# Interface changes in a minibinder against ATP synthase subunit delta

The binder covers a largely helical surface of ATP synthase subunit delta from Acidobacteriota, where alanines and larger hydrophobic residues lie beside charged and polar side chains. All structures and outcomes here are computed rather than measured, with each effect inferred by comparing predicted interfaces.

Target sequence: MTSLDAKRAGRALFQATQPKGAARATLDSLEQFAALLGQEAELRDALMSVFVPADRKMAAITQVAELLGTAPAARQTLLILAQMRQPAGLFGIIKELKALVNRAERRVDAEITTAVPMSGAQVDRLRDALSQATDQHVTVTTRVDPGIIGGAVTRVGTLVYDGSLARQLARIKEQFVQQG

Starting 72-residue binder: MTEEEKRERVRKQVQKARAFLKKNPGTTIDEEVVEKAIEFLMDDFEEGDDDSLFAAGLIALVVLQQNKEEEA

Predicted starting complex, target first:
Amino acid sequence: MTSLDAKRAGRALFQATQPKGAARATLDSLEQFAALLGQEAELRDALMSVFVPADRKMAAITQVAELLGTAPAARQTLLILAQMRQPAGLFGIIKELKALVNRAERRVDAEITTAVPMSGAQVDRLRDALSQATDQHVTVTTRVDPGIIGGAVTRVGTLVYDGSLARQLARIKEQFVQQG
Amino acid sequence: MTEEEKRERVRKQVQKARAFLKKNPGTTIDEEVVEKAIEFLMDDFEEGDDDSLFAAGLIALVVLQQNKEEEA
Repeated sequence: MTSLDAKRAGRALFQATQPKGAARATLDSLEQFAALLGQEAELRDALMSVFVPADRKMAAITQVAELLGTAPAARQTLLILAQMRQPAGLFGIIKELKALVNRAERRVDAEITTAVPMSGAQVDRLRDALSQATDQHVTVTTRVDPGIIGGAVTRVGTLVYDGSLARQLARIKEQFVQQG
Repeated sequence: MTEEEKRERVRKQVQKARAFLKKNPGTTIDEEVVEKAIEFLMDDFEEGDDDSLFAAGLIALVVLQQNKEEEA
């Protein structure tokens, strides 16, 4: 499935799950299934193999979905991907569905890349400042990249900020003073 | 492209998706579900690949049909 196909499919899934209020549960189920594929190489390889018939993939998906208690819409999505012989499309669908669910819940993901690990207190302060500045519920994920030259790189939605953490905190503090 | 032309393209792909699903035993897609799926895809229409409309149609049809059956 191309990125265009996955994006349109994810939007359709979001819209179809709205009447039941099931979009978050569907996203969580798909992410849980994707995480399992990362842990279980035999399952991942079987689902991605061109040598495994689609009905066998669907049977495996059904068994795993039963064990995980996968939400009905997520189960149908996985089965459709197997029937289309496009299991890799799962990842593009998750990406689009997550963006739509987060927007509907006024949630934003922030990814912070630093040369050394951040403390929990540093993460909490940055999350709070970002939430205040954006009027969104910000979720922070951290990464460590020793190759990064000075400061941090923060991605908030589609926006990218770089510079030192001190500079970023100062800009957030400046925004807070302007509100005061 | 006119609104009528866009709807006909969407309908064609949704009906193709319905036919694809009917090859599976026990799969039934009601006509009202087809019409609702068409409206969902019209809201997100872009001039583009018919294959993307087909894929989105498959997902919309199965999820909407399941919703309807759970309410019954």

The binder's third helix supplies most of the starting interface, with Leu58, Ile59, Val62 and Val63 against the hydrophobic surface. The preceding loop meets target Arg8 and Arg11. Each variant is built from and compared with the current lead, initially the starting design. Residues belong to the binder unless assigned to the target.

## 1. Gly48Ala

The binder with Gly48Ala is predicted to be a stronger hit and becomes the current lead. Loop residue Gly48 has no steady target contact, whereas alanine grazes target Arg8. Asp44 gains a salt bridge to that arginine, although Leu53 loosens from it and Asn24 loses its hydrogen bond to target Gln83. Alanine is less flexible than glycine and may steady the loop.

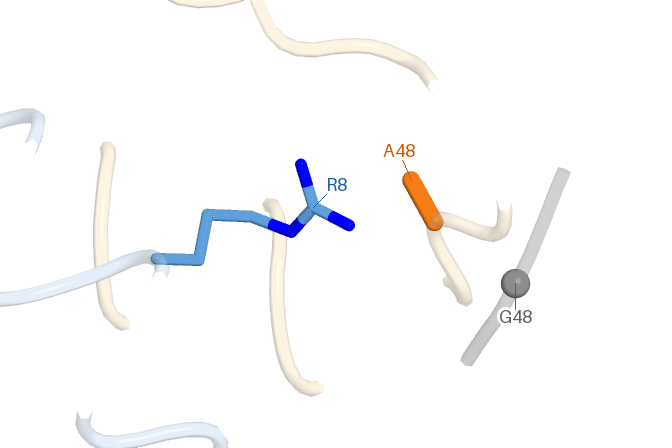
Gly48Ala beside target Arg8, with the old side chain gray, the new one orange and target residues blue. Each close-up shows one of several predicted models, with close polar atoms joined by dashes; the text counts only contacts that most of the models share.

## 2. Phe20Tyr/Ile29Val/Ala56Met

The Phe20Tyr/Ile29Val/Ala56Met variant's modelled engagement fades sharply, and it is set aside. In the current lead, Phe20 rests on target Gln83, Ile29 makes no steady contact, and Ala56 of the third helix lies against target Arg8. No reliable complex emerges. Methionine may crowd the arginine, but its effect is not isolated.

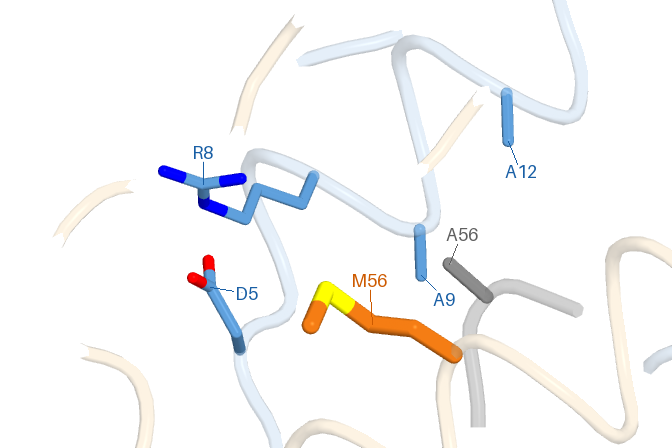
Ala56Met with target Asp5, Arg8, Ala9 and Ala12.

## 3. Phe40Ile/Ala56Asn/Leu58Ser/Gln66Met

The computed binding call for Phe40Ile/Ala56Asn/Leu58Ser/Gln66Met is a large loss, so the current lead stands. Ile40 and Asn56 add contacts with target Ala12 and Ala9, respectively, and position 66 stays on target Pro72. Ser58 keeps target Ile80 but loses target Met84, while Ser52 loses its packing on target Asp5 and hydrogen bond to target Arg8. Crowding at position 56 or reduced hydrophobic cover at 58 could contribute.

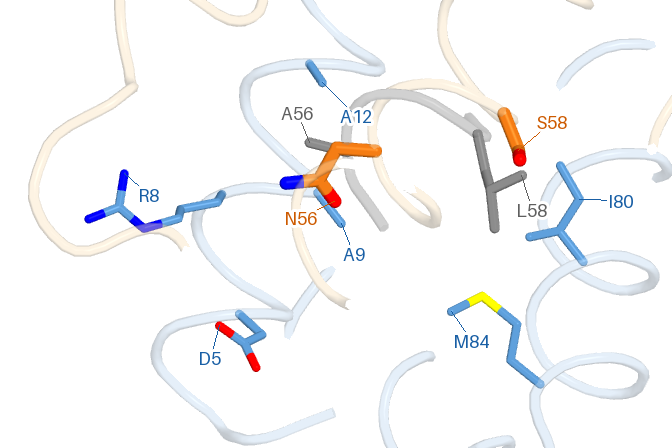
Ala56Asn/Leu58Ser with target Arg8, Ala9, Ile80 and Met84.

## 4. Asp43Glu/Glu47Thr/Leu53Met/Val62Phe

With Asp43Glu/Glu47Thr/Leu53Met/Val62Phe, the binder is predicted to bind far less tightly, and the changes are dropped. The first three positions originally only brush the target, whereas Val62 sits against target Gln76 and Ile80. A phenyl ring may be too bulky there, though the variant's placement is too uncertain to tell.

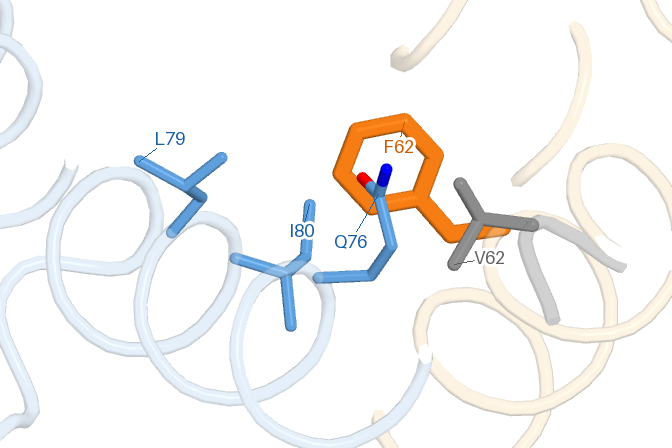
Val62Phe with target Gln76, Leu79 and Ile80.

## 5. Ile59Met

Introduced alone, Ile59Met is a major setback for predicted binding and is not kept. Ile59 nestles against target Ala9, Leu13 and Ile80, and methionine leaves no dependable binding mode. Both are hydrophobic, so isoleucine's compact, branched shape probably matters.

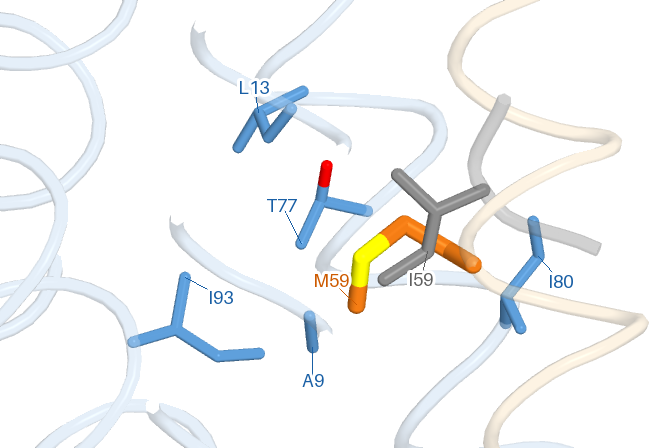
Ile59Met with target Ala9, Leu13 and Ile80.

## 6. Phe45Ile/Leu53Ser/Ile59Tyr/Gln66Leu

It would seem that Phe45Ile/Leu53Ser/Ile59Tyr/Gln66Leu leaves predicted affinity much lower, and the current lead remains. Beforehand, Phe45 and Leu53 skim target Arg8 and Gln66 meets target Pro72; the new contacts cannot be assigned. Given the methionine result, bulky tyrosine at position 59 is a plausible cause.

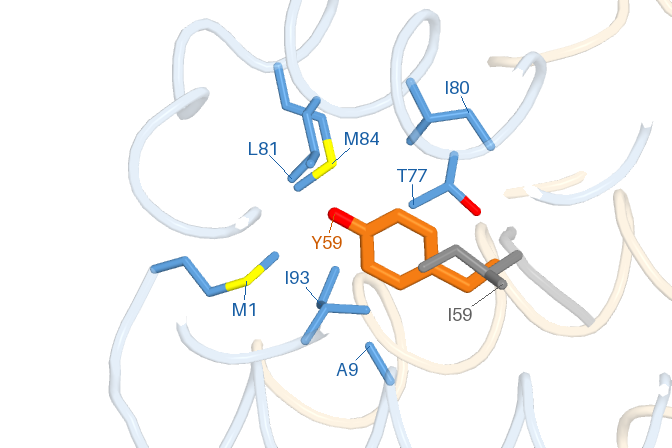
Ile59Tyr with target Ala9, Thr77, Ile80 and Met84.

## 7. Asp44Gln/Ala48Tyr/Leu64Trp

The binder with Asp44Gln/Ala48Tyr/Leu64Trp is a far weaker predicted hit and is discarded, having no well-defined placement. Neutral glutamine cannot reproduce the salt bridges from Asp44 to target Arg8 and Arg11. Large rings also replace Ala48, near target Arg8, and Leu64, against target Ala16, so lost charge and added bulk may both matter.

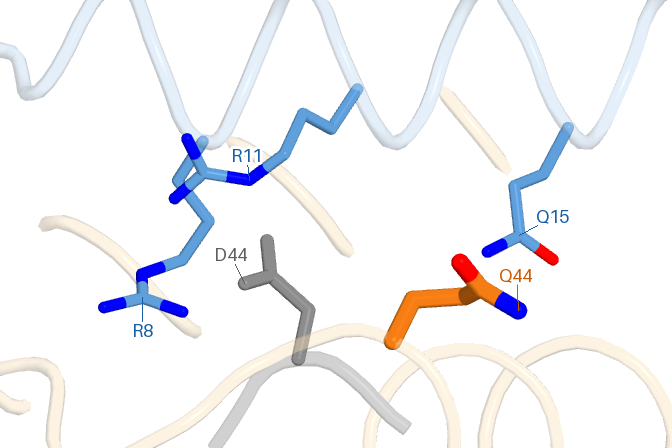
Asp44Gln laid onto the earlier design's pose, with target Arg8, Arg11 and Gln15.

## 8. Val63Trp

The Val63Trp variant's predicted engagement falls steeply, so valine stays. Val63 fits against target Ala16 and Ala73, while the tryptophan variant finds no convincing fit. These small alanines probably let the helices approach too closely to admit an indole ring.

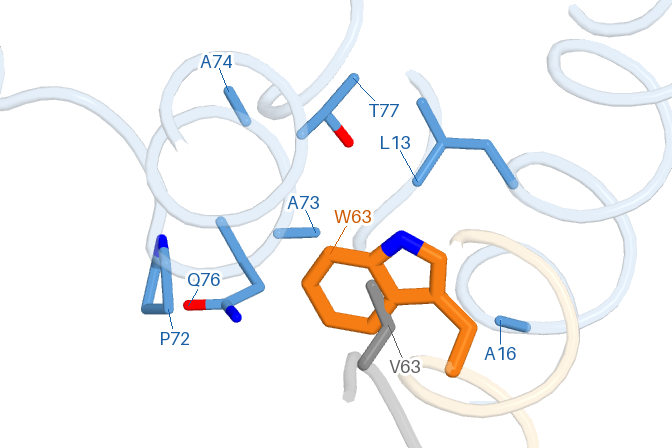
Val63Trp with target Leu13, Ala16, Ala73 and Gln76.

## 9. Pro25Phe/Asp49Ser/Ala72Gln

The computed binding call for Pro25Phe/Asp49Ser/Ala72Gln is a gain, and all three changes enter the current lead. Pro25 in the first helix has no steady target contact, but phenylalanine reaches target Met58, Leu79, Ile80 and Gln83. Neighboring Asn24 regains its hydrogen bond to target Gln83. Ser49 only grazes target Asp5, and Gln72 makes no lasting contact. The new hydrophobic packing is the likeliest explanation, although it is not tested alone.

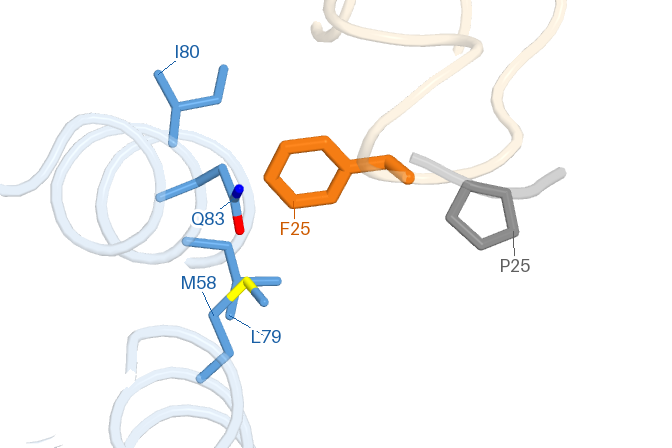
Pro25Phe with target Met58, Leu79, Ile80 and Gln83.

## 10. Phe20Tyr/Phe40Ile/Glu47Asp/Gln66Met

With Phe20Tyr/Phe40Ile/Glu47Asp/Gln66Met, the binder is expected to bind more tightly and becomes the current lead. Tyr20 preserves packing on target Gln83 and adds a hydrogen bond to its backbone. Ile40 in the second helix retains target Gln15 and Ala16 and gains target Ala12. Met66 settles on target Pro72 and Ala73, where glutamine's contact had become marginal, and position 47 remains peripheral. Three of these changes also occur in variants 2 or 3, suggesting that their companions drive those losses.

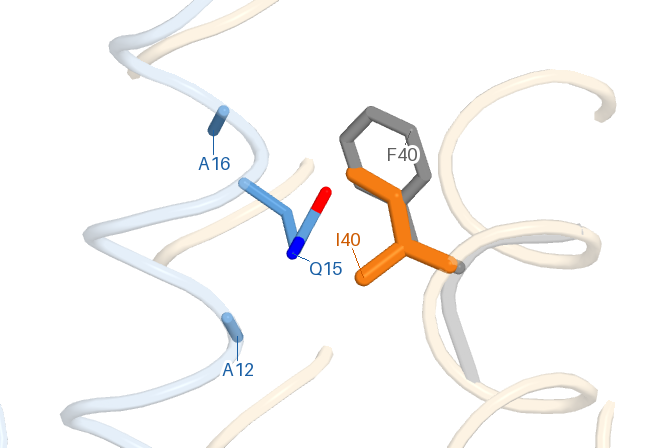
Phe40Ile with target Ala12, Gln15 and Ala16.

## 11. Glu46Trp/Ala56Glu/Leu58Phe/Leu64Ile

Introduced together, Glu46Trp/Ala56Glu/Leu58Phe/Leu64Ile is a severe setback for modelled binding and is dropped. In the current lead, Ala56 and Glu46 meet target Arg8, the latter through a backbone hydrogen bond. Leu58 covers target Ile80 and Met84, and Leu64 touches target Ala16. No trustworthy complex results. Glutamate at 56 could in principle pair with arginine, but may lack room.

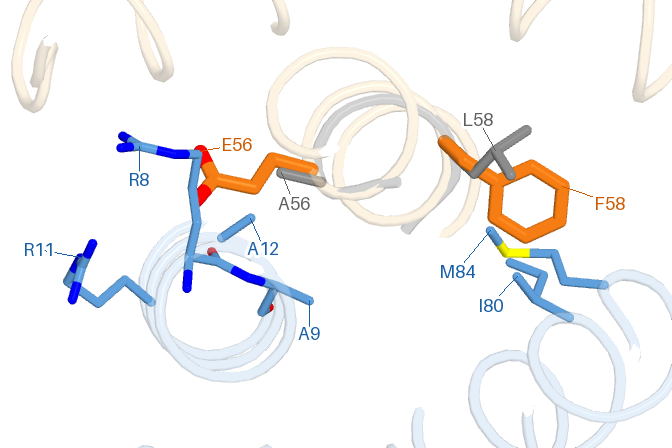
Ala56Glu/Leu58Phe laid onto the earlier design's pose, with target Arg8, Ile80 and Met84.

## 12. Tyr20Phe/Leu58Ala/Met66Gln

It would seem that Tyr20Phe/Leu58Ala/Met66Gln leaves predicted affinity about where it was, and the current lead is retained. Position 20 loses its hydrogen bond, position 66 loosens, and Ala58 keeps only target Ile80. Phe20, Phe54 and Ala55 now cover target Met84, perhaps compensating for the missing leucine.

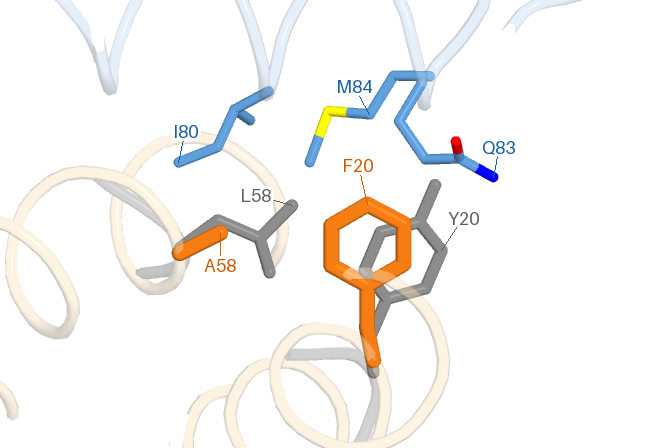
Tyr20Phe/Leu58Ala with target Ile80, Gln83 and Met84.

## 13. Ala56Leu

The binder with Ala56Leu is predicted to be a much weaker hit, so alanine stays. Its methyl group lies against target Arg8, and with leucine the binder cannot be placed reliably. This single change suggests a tight size limit, consistent with the variants carrying methionine, asparagine or glutamate here.

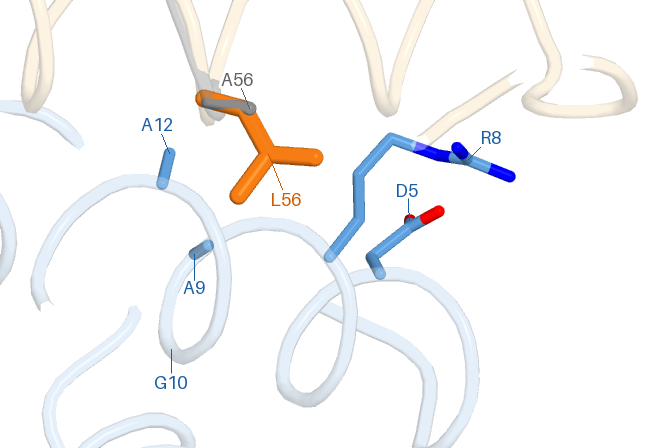
Ala56Leu laid onto the earlier design's pose, with target Arg8, Ala9 and Ala12.

## 14. Glu71Ser

The Glu71Ser variant's computed engagement remains about steady, and the change is not adopted. Glu71, at the end of the third helix, leans on target Lys20, whereas serine forms a hydrogen bond to it. A negative charge appears dispensable here.

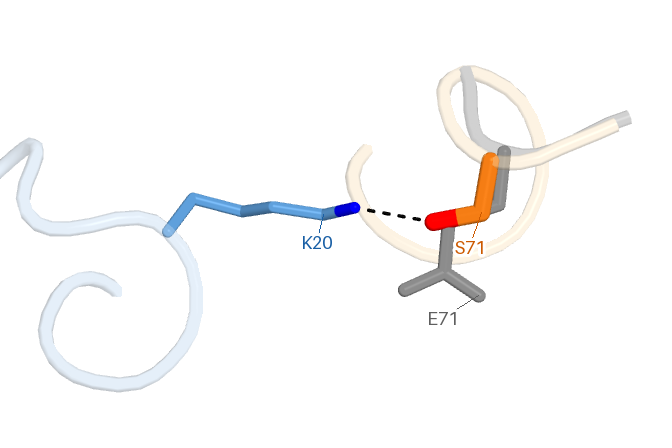
Glu71Ser with target Lys20.

## 15. Asn24His/Ala55Leu/Val62Ser/Asn67Ser

The predicted binding call for Asn24His/Ala55Leu/Val62Ser/Asn67Ser is essentially no change, leaving the current lead in place. His24 keeps the hydrogen bond to target Gln83, and Leu55 turns glancing contact into packing on target Met1, Ala9 and Met84. Ser62 loses target Ile80, while Ser67 and Tyr20 lose hydrogen bonds to the target backbone. These gains and losses may cancel.

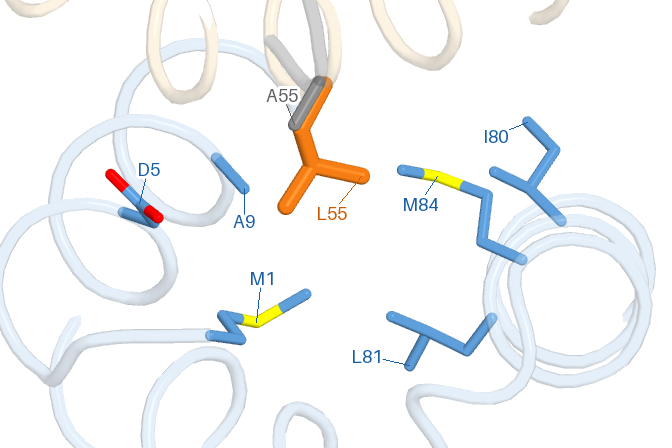
Ala55Leu with target Met1, Ala9 and Met84.

## 16. Phe25Tyr/Asp44Glu/Phe45Arg/Ile59Leu

With Phe25Tyr/Asp44Glu/Phe45Arg/Ile59Leu, the binder is modelled to bind far less tightly and is set aside. The changes add a hydroxyl to the ring on target Leu79 and Ile80, lengthen the salt-bridging acid, put positive charge near target Arg8, and shift the branching against target Ala9 and Leu13. Without a credible complex, contacts cannot distinguish these possible causes.

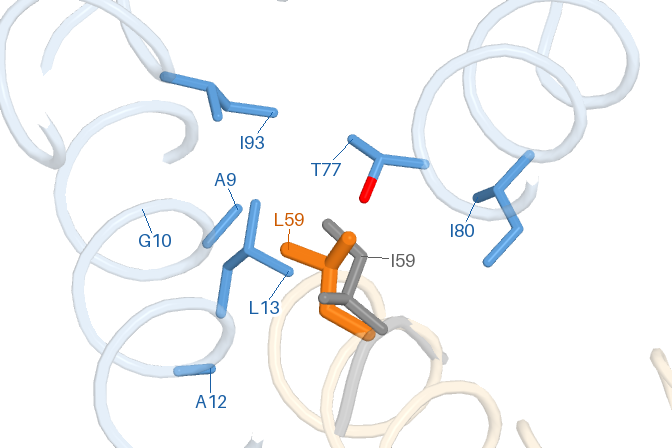
Ile59Leu laid onto the earlier design's pose, with target Ala9, Leu13 and Ile80.

## 17. Phe45Leu/Ala56Leu/Leu64Phe/Glu71Lys

Introduced into this binder, Phe45Leu/Ala56Leu/Leu64Phe/Glu71Lys is a large setback for predicted binding and is not kept. The original residues meet target Arg8, Ala16 and Lys20, but the new arrangement is unresolved. Ala56Leu, damaging alone, could suffice, and repulsion between Lys71 and target Lys20 might add to it.

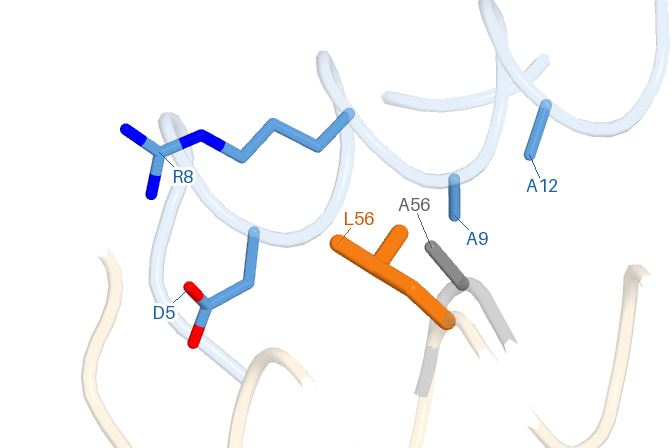
Ala56Leu with target Asp5, Arg8, Ala9 and Ala12.

## The final design and the target's preferences

Variant 10 is the best overall, with a confidently modelled interface and far better predicted binding than the start. It carries Phe20Tyr/Pro25Phe/Phe40Ile/Glu47Asp/Gly48Ala/Asp49Ser/Gln66Met/Ala72Gln.

Final sequence: MTEEEKRERVRKQVQKARAYLKKNFGTTIDEEVVEKAIEILMDDFEDASDDSLFAAGLIALVVLQMNKEEEQ

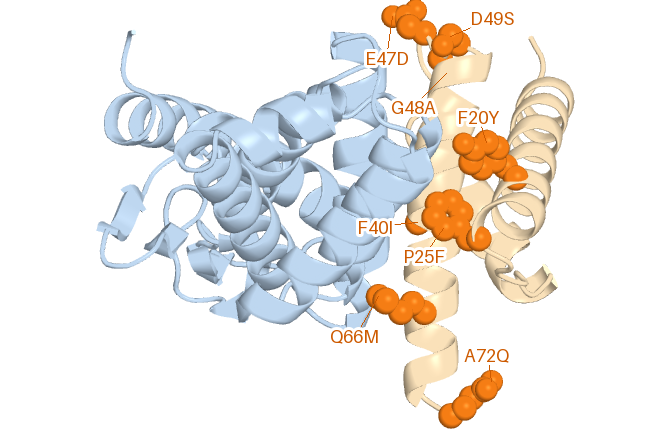
The final complex, with the target pale blue, the binder pale orange and side chains that differ from the start as orange spheres.

The predictions favor a closely fitted third helix: tiny Ala56 against target Arg8, branched Ile59 on target Ala9 and Leu13, and compact Val63 against target Ala16 and Ala73. In the loop they favor alanine over glycine at 48, with acidic Asp44 pairing with target Arg8 and Arg11. Grouped changes also support aromatic Phe25 on the patch around target Leu79 and Ile80, hydrophobic Ile40 near target Ala12, and a hydrogen-bonding side chain at 24 facing target Gln83.

Positions 20, 55, 58, 66, 67 and 71 tolerate some variation. The predictions argue most clearly against enlarging Ala56 or Val63 and reshaping Ile59, and more tentatively against altering Asp44 or placing a ring at 62.